Engineer: The target is a nuclear pore complex subunit from Bacteroidota: MLLCKKILPTKNTPELVLNPDGVIVIKGRSISGEVKGLPPQVDAWLEEYLSDPAESTIIEIRLEYIGGFSSGYYVEIVKKIKTVLLKGKKLIINWYYEEGDEDILEKGECFSIYLDLPFNFVMIKDPSLHKKL

The starting minibinder is: GPLTPKQKELRKILIQTKAIDLFIMHKYNNIVMAGKISQADQDEVGALEAKTRAKLAELGNYKNLTDGEFNRLLREIESLHAQIEKILQ

Computed backbone of the complex, before any changes:
């Protein structure tokens, strides 16, 4: 039985919530110069999940700060999860950005192209409401 | 404010160009982490990427660029990307 796993955020890495029902949450800050790659426990969790994925996988991405383009392990998580499409399963990517934050929006657009995956871009007009998610 | 149809096209090209830069730099980081690249080549890629990012910043000002200026910056970025890719072979 695959259990829900939560990885606490650090100064430079986001919080991860890995639900076996297919809801994946990536929230916080990603700073490329201090990201050390995918933690082994996350990699092991994903390997088991991907062997029998849920019918729909929903990835919720709320990164309030992204430093650098190339080294956030959230990119590796999404690349691994993309393989659910090879099993005929559904994948939904929700990319959250605050109103007026063109930098976060543009980075999401770049990642969508890089990963060859459509993202839903969700504008947040009042950041205090998002904390209740 | 709202972008004109021309400005939307230029922004799309800018975003595509930034995505290519992300792809190349992700490949570079993987090679570095695998220990498959010399310090001299790391320094050279770093210098080329610094130039690339400066030109991407200029390209981001597309609303104030002529078509000629935009296309020149794009070609220069493509050349820098090709030079980085050659080092990574």
């Amino acid at each position: 039985m695959l259990l829900c796993k939560k990885i606490l955020p650090t100064k430079n890495t986001p919080e991860l919530v890995l639900n076996p029902d297919g809801v994946i949450v990536i929230k916080g800050r990603s700073i490329s110069g201090e990201v050390k790659g995918l933690p082994p426990q996350v990699d092991a969790w994903l390997e088991e999940y991907l062997s029998d994925p849920a019918e729909s996988t929903i990835i919720e991405i709320r990164l309030e700060y992204i430093g650098g383009f190339s080294s956030g392990y959230y990119v590796e998580i999404v690349k691994k999860i993309k393989t659910v499409l090879l099993k005929g399963k559904k994948l939904i990517i929700n990319w959250y950005y605050e109103e007026g934050d063109e930098d976060i929006l543009e980075k999401g657009e770049c990642f969508s192209i890089y990963l060859d995956l459509p993202f839903n871009f969700v504008m947040i007009k009042d950041p205090s409401l998002h904390k209740k998610l | 404010g709202p972008l004109t149809p021309k400005q939307k096209e230029l922004r799309k090209i800018l975003i595509q160009t930034k995505a290519i830069d992300l792809f190349i730099m992700h490949k570079y980081n993987n090679i570095v982490m695998a220990g498959k690249i010399s310090q001299a080549d790391q320094d050279e890629v770093g210098a080329l990427e610094a130039k690339t990012r400066a030109k991407l910043a200029e390209l981001g000002n597309y609303k104030n660029l002529t078509d000629g200026e935009f296309n020149r910056l794009l070609r220069e970025i493509e050349s820098l990307h090709a030079q980085i890719e050659k080092i990574l072979q």

All structures and binding effects here are computed predictions, with no experimental measurements behind them.

The first step is R11Y/K18V/A19F, in the binder's first helix. R11 and K18 form salt bridges with target E109 and E106 respectively, K18 and A19 touch target C110, and A19 also meets target I113. What is the expected outcome?

Analyst: Probably greatly diminished binding, so the start remains the parent sequence. No reliable pose emerges. Losing the salt bridges or crowding position 19 could be responsible, but the effects can't be separated.

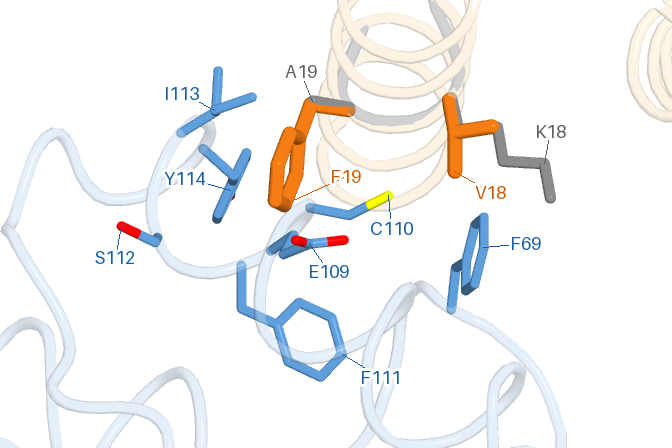
A19F and K18V overlaid on the parent's pose near target F69 and E109 through Y114, with old side chains gray, new ones orange and target residues blue. In every panel, a dashed line is a polar contact in that particular model; the text follows the consensus of the predictions, so the two can differ.

Engineer: Binder L22, in the same helix, rests against target F69, S70, F111 and Y114. Does L22I weaken or strengthen binding?

Analyst: Neither; predicted binding is steady, and L22 stays. Isoleucine keeps only target F111 and Y114, which suggests that hydrophobic contact with those rings is what matters most.

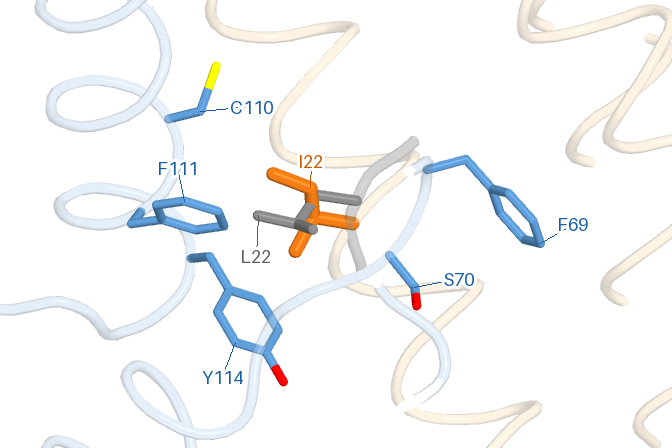
L22I beside target F69, S70, F111 and Y114.

Engineer: Binder R53, in the second helix, has no consistent target contact. Comment on whether R53E favours or disfavours binding.

Analyst: It strongly favours predicted binding and enters the parent sequence. E53 only grazes target G68. Elsewhere, binder K18, L22 and M25 gain target D103, V75 and F69 respectively, while A19 leaves target I113 and L22 leaves F69. Removing arginine may let the binder settle differently; the local contact explains little.

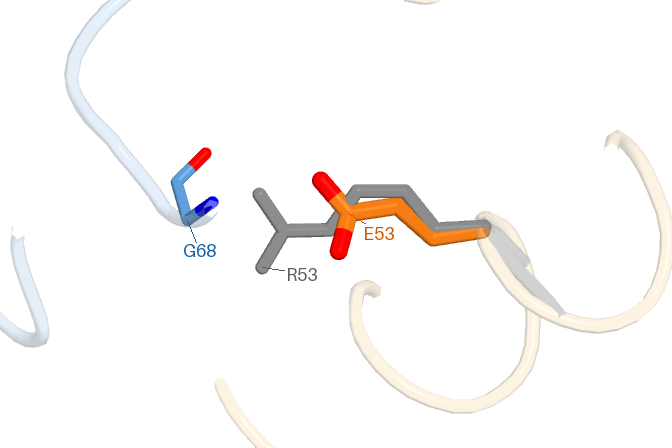
R53E near target G68, with the old binder overlaid on the new pose.

Engineer: Binder F23, in the first helix, lies against target Y114. What is your best estimate for F23A?

Analyst: Much stronger binding, by this estimate, so A23 is carried forward. Alanine still touches Y114. The phenyl ring may have been too bulky to let the helix sit comfortably against that tyrosine.

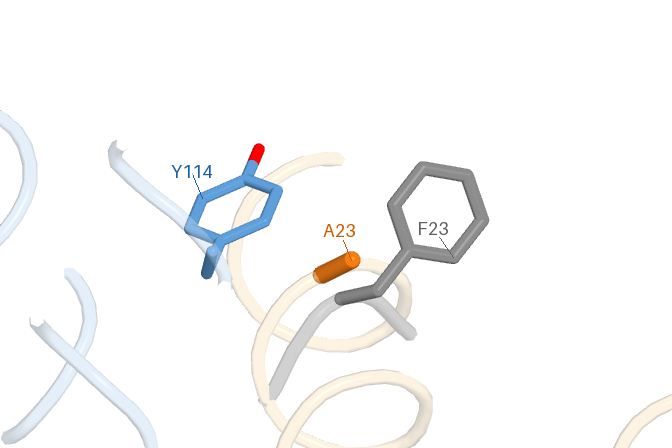
F23A beside target Y114.

Engineer: Binder L14 brushes target E106, L22 now contacts target V75, C110, F111 and Y114, and A23 meets Y114. Predict which way L14F/L22M/A23V shifts affinity.

Analyst: Downward; predicted affinity drops sharply, and the parent sequence stands. F14 and V23 keep the old contacts, but M22 loses V75. Binder H26 also loses a hydrogen bond to Y114, and binder Y28 leaves target V35 and F69. Crowding near Y114 is plausible, though no single substitution can be blamed.

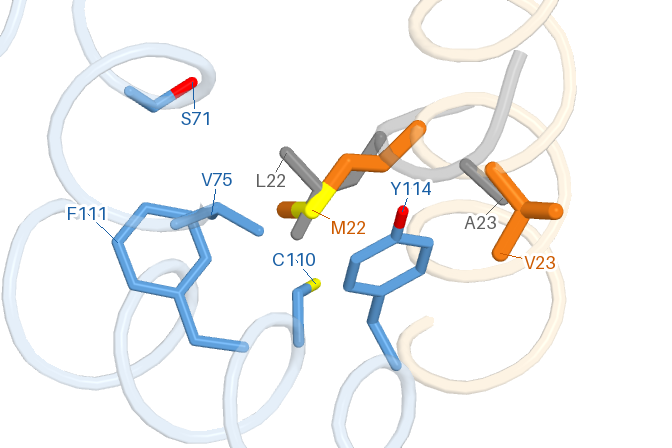
L22M and A23V among target V75, C110, F111 and Y114.

Engineer: What outcome is expected from R11K, at the binder's salt bridge to target E109?

Analyst: Probably diminished binding, so R11 stays. Lysine keeps the positive charge but hardly reaches E109. Arginine's greater length and broad guanidinium group seem better suited to this gap.

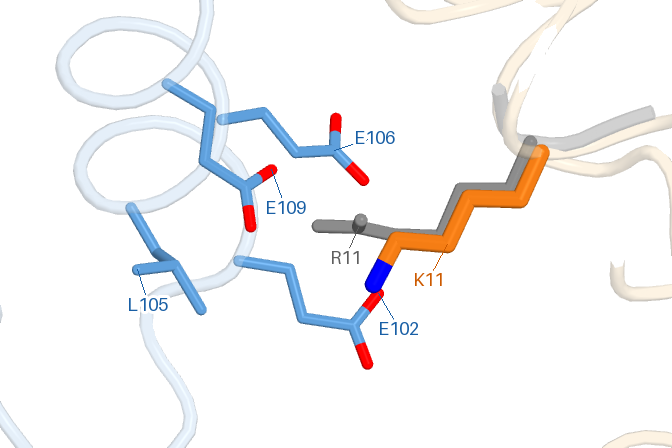
R11K near target E102, L105, E106 and E109.

Engineer: Does R11E, at that same salt bridge, weaken or strengthen binding?

Analyst: It weakens predicted binding greatly and is dropped. E11 finds no lasting contact. The bridge is gone, and the nearby target glutamates probably repel the added negative charge.

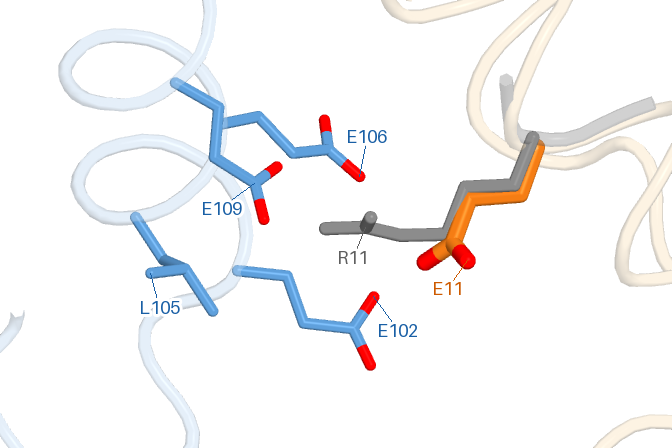
R11E near target E102, L105, E106 and E109.

Engineer: Binder K18 pairs with target E106 and touches C110, while A19 meets target C110 and I113. Further along the helix, H26 lies against target V75 and Y114 and hydrogen-bonds to E76 and Y114. Does K18V/A19V/H26R favour binding?

Analyst: It strongly disfavours modelled binding, and none of it is kept. The pose shifts, with V18 on target F69 and C110, and V19 on I113. R26 still touches Y114 and forms a salt bridge with E76, but approaches the positive target K79. Binder R11 and K63 gain bridges to target E106 and E102, while L22 loses C110 and A23 loses Y114. Repulsion and disturbed packing may together outweigh the new charge pairs.

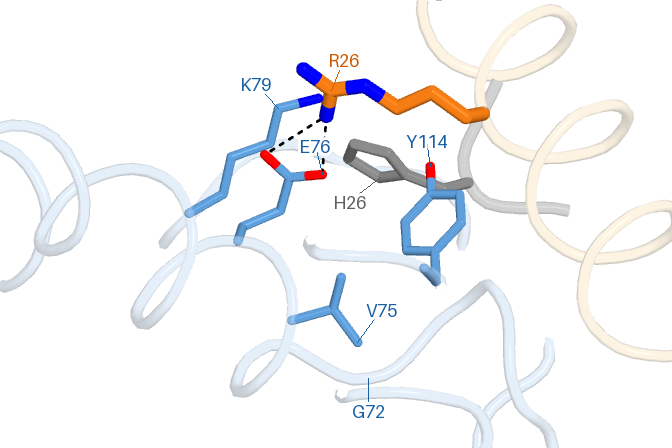
H26R among target V75, E76, K79 and Y114.

Engineer: Binder N29, late in the first helix, touches target V35. Would you estimate that N29F strengthens, weakens or preserves binding?

Analyst: Strengthens, by this estimate, and F29 joins the parent sequence. Its ring lies against target F69, G72, Y73 and E76. Binder M25, H26 and V32 gain target G68, G72 and F69 respectively, as binder Y28, V32 and M33 leave V35. This aromatic patch probably suits a large nonpolar ring better than a small amide.

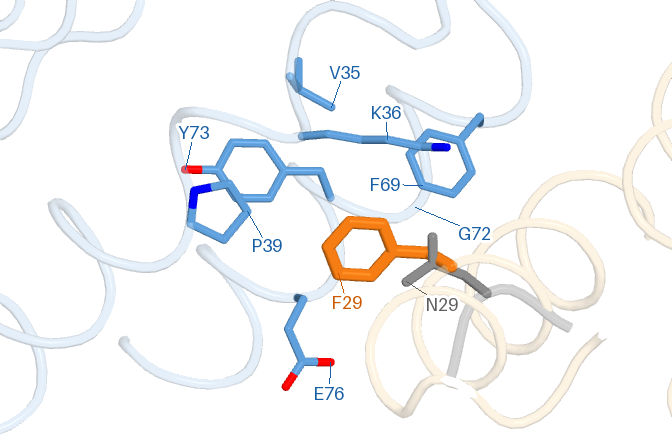
N29F with target V35, F69, G72, Y73 and E76.

Engineer: Binder K18 now bridges to target D103 and E106 and touches C110. Predict how K18M shifts affinity.

Analyst: In neither direction; predicted affinity is about unchanged, and K18 stays. Methionine lies along target E106, K107 and C110, while binder R11 gains a bridge to E106. These contacts may compensate for the lost lysine bridges.

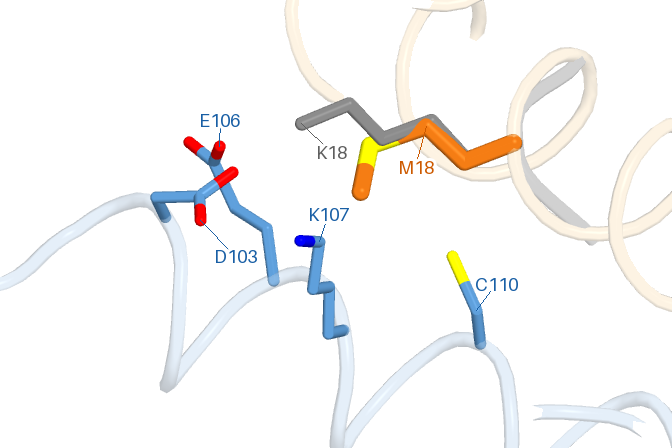
K18M beside target D103, E106, K107 and C110.

Engineer: Binder G46, in the second helix, makes no regular target contact. What do you expect from G46D?

Analyst: Probably unchanged binding, and the parent sequence stays. Aspartate finds no partner either, consistent with a position outside the interface.

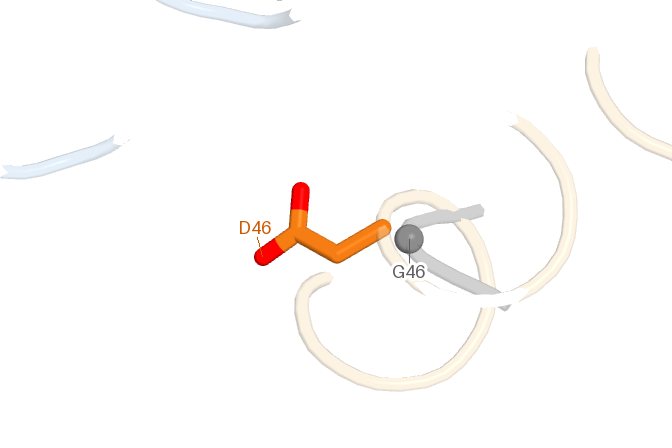
G46D, with no target residue close enough to draw.

Engineer: Binder L10, in the first helix, also lacks a regular target contact. Does L10K weaken or strengthen binding?

Analyst: It weakens predicted binding greatly, so L10 stays. The variant can't be placed reliably on the target, and contacts don't explain why. Leucine may support the binder's own fold in a way that a charged lysine cannot.

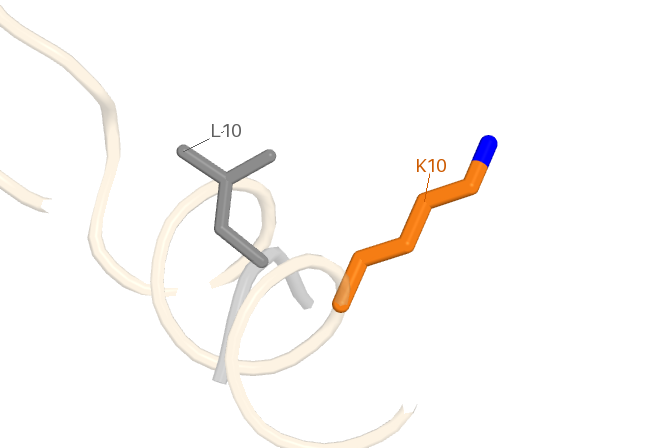
L10K overlaid on the parent's pose, with no target residue close enough to draw.

Engineer: Binder E53 now hydrogen-bonds to the backbone of target G68. Comment on whether E53H favours or disfavours binding.

Analyst: It is predicted to do neither, and E53 remains. Histidine holds no consistent contact, while binder N30 picks up target E76. The G68 bond looks dispensable, so the earlier gain may owe more to removing arginine than to adding glutamate.

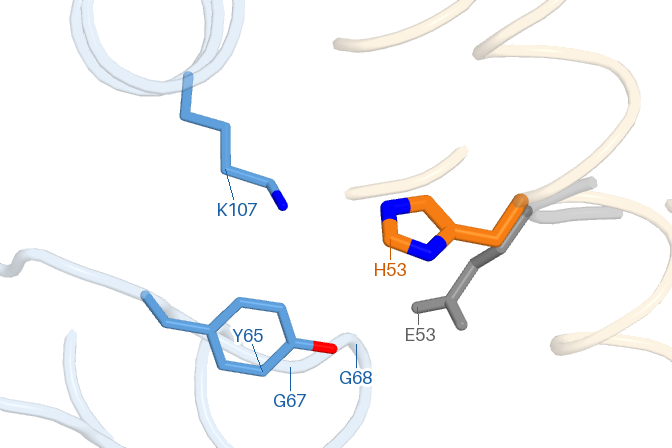
E53H near target Y65, G67, G68 and K107.

Engineer: Binder L22 sits among target S71, V75, C110, F111 and Y114. What is your best estimate for L22K?

Analyst: Much weaker binding, by this estimate, so leucine stays. Lysine hydrogen-bonds to S71 and still touches F111 and Y114, but burying a charge in this largely nonpolar site is probably costly. Binder K18 also loses its bridge to target D103, and H26 its hydrogen bond to Y114.

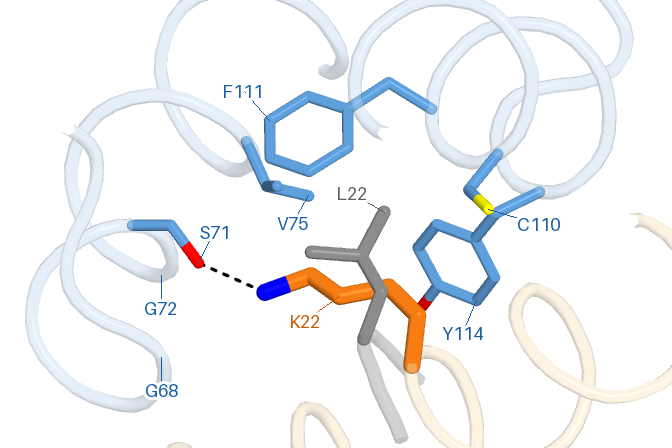
L22K among target S71, V75, C110, F111 and Y114.

Engineer: Predict the direction for R11F, which replaces the binder arginine paired with target E109.

Analyst: Downward; affinity is expected to drop, and R11 is retained. The ring leans on target E106, and binder I15 gains target C110, but this packing apparently can't replace the salt bridge.

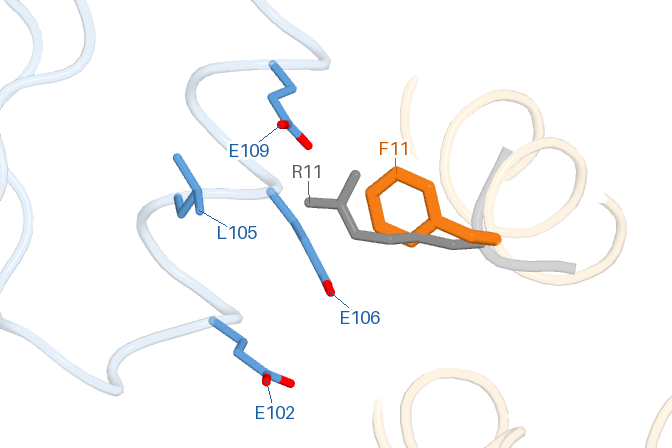
R11F near target E102, L105, E106 and E109.

Engineer: In the binder's second helix, Q42 grazes target K36, E49 grazes target G68, and E53 bonds to the G68 backbone. What is the expected outcome of Q42E/E49Q/E53K?

Analyst: Probably unchanged binding, so the parent sequence holds. E42 forms a salt bridge with K36, Q49 still skims G68, and K53 hydrogen-bonds to target Y65. The effects may be small or may cancel. Lysine's acceptance in this combination cautions against blaming charge alone for arginine's poor showing at 53.

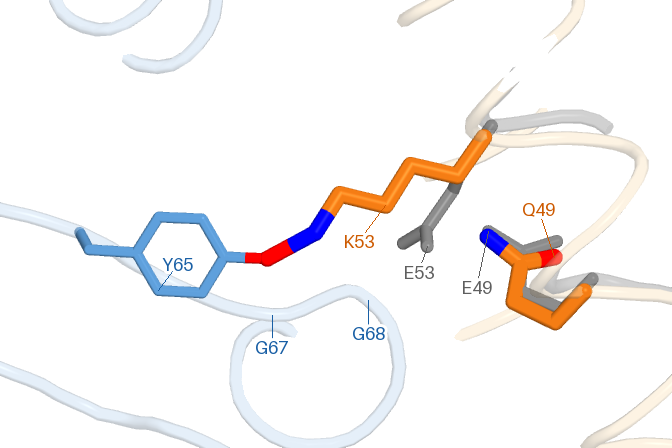
E53K and E49Q near target Y65, G67 and G68.

Engineer: Binder H26 contacts target G72, V75 and Y114, with hydrogen bonds to E76 and Y114. Does H26Y weaken or strengthen binding?

Analyst: Neither; computed binding is steady, and H26 stays. Tyrosine keeps the E76 bond and extends its packing to target E76 and K79. However, the Y114 bond goes, as does binder L22's contact with Y114, so the trade appears even.

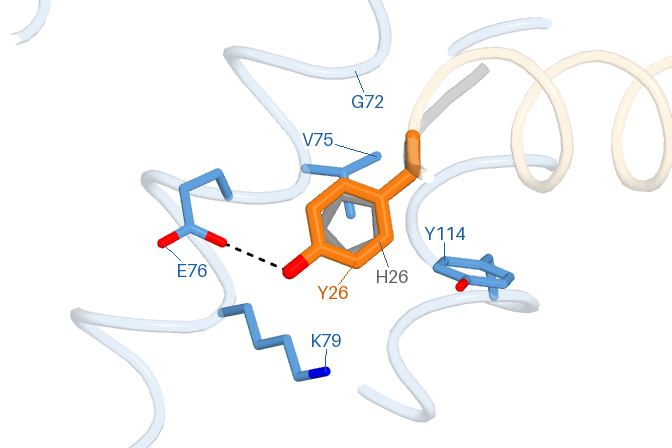
H26Y among target G72, V75, E76, K79 and Y114.

Engineer: Binder A19 touches target C110, M25 touches target G68, and G46 has no regular partner. Does A19T/M25H/G46D favour or disfavour binding?

Analyst: It favours predicted binding and becomes the parent sequence. T19 reaches target C110, I113 and Y114, and H25 adds a hydrogen bond to the G68 backbone as binder E53 loses its own. Binder K18 leaves C110, and F29 leaves target E76. Since G46D alone makes little difference, the gain probably involves fuller packing at 19, the new bond at 25, or both.

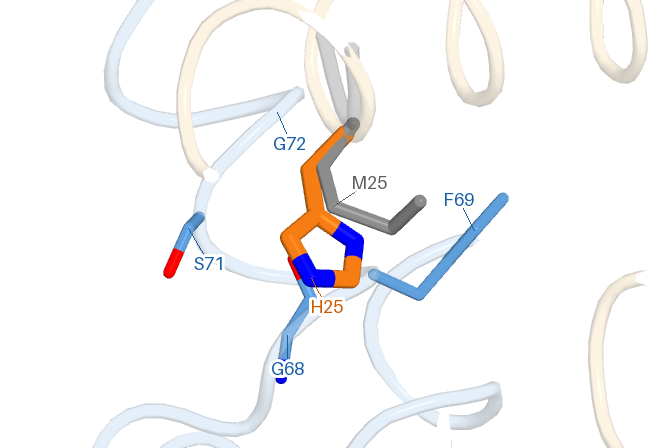
M25H beside target G68, F69, S71 and G72.

Engineer: Which design ranks best overall?

Analyst: The one carrying A19T/F23A/M25H/N29F/G46D/R53E. It has a confidently modelled interface and is predicted to bind far better than the start: GPLTPKQKELRKILIQTKTIDLAIHHKYFNIVMAGKISQADQDEVDALEAKTEAKLAELGNYKNLTDGEFNRLLREIESLHAQIEKILQ

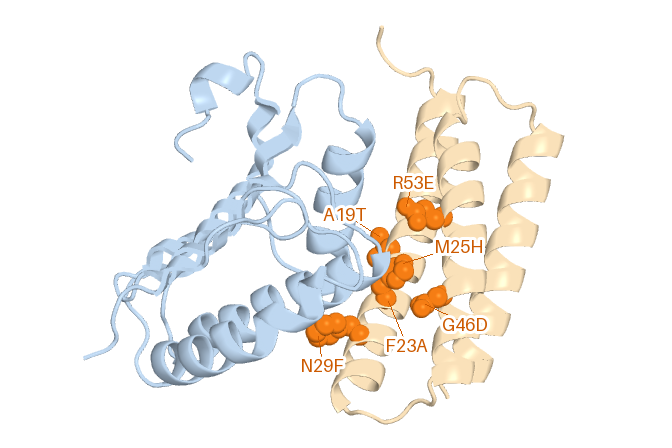
The final complex, with the target pale blue, the binder pale orange and side chains that differ from the start as orange spheres.

Engineer: What does this target want from a binder?

Analyst: The predictions favour an interface carried by the binder's first helix, beginning with arginine at 11 to reach target E109. Lysine at 18 pairs with target D103 and E106, though methionine does about as well. In the middle, they favour leucine or isoleucine at 22 against target F111 and Y114, with a small alanine at 23. Histidine or tyrosine at 26 supplies a hydrogen bond to target E76, and phenylalanine at 29 covers target F69, G72 and Y73. Threonine at 19 and histidine at 25 are supported only as part of a combination.

The predictions disfavour lysine, phenylalanine and especially glutamate at binder position 11, a buried charge at 22, a bulky ring at 23 and arginine at 53. They also favour keeping leucine over lysine at 10, even though it makes no steady contact with the target.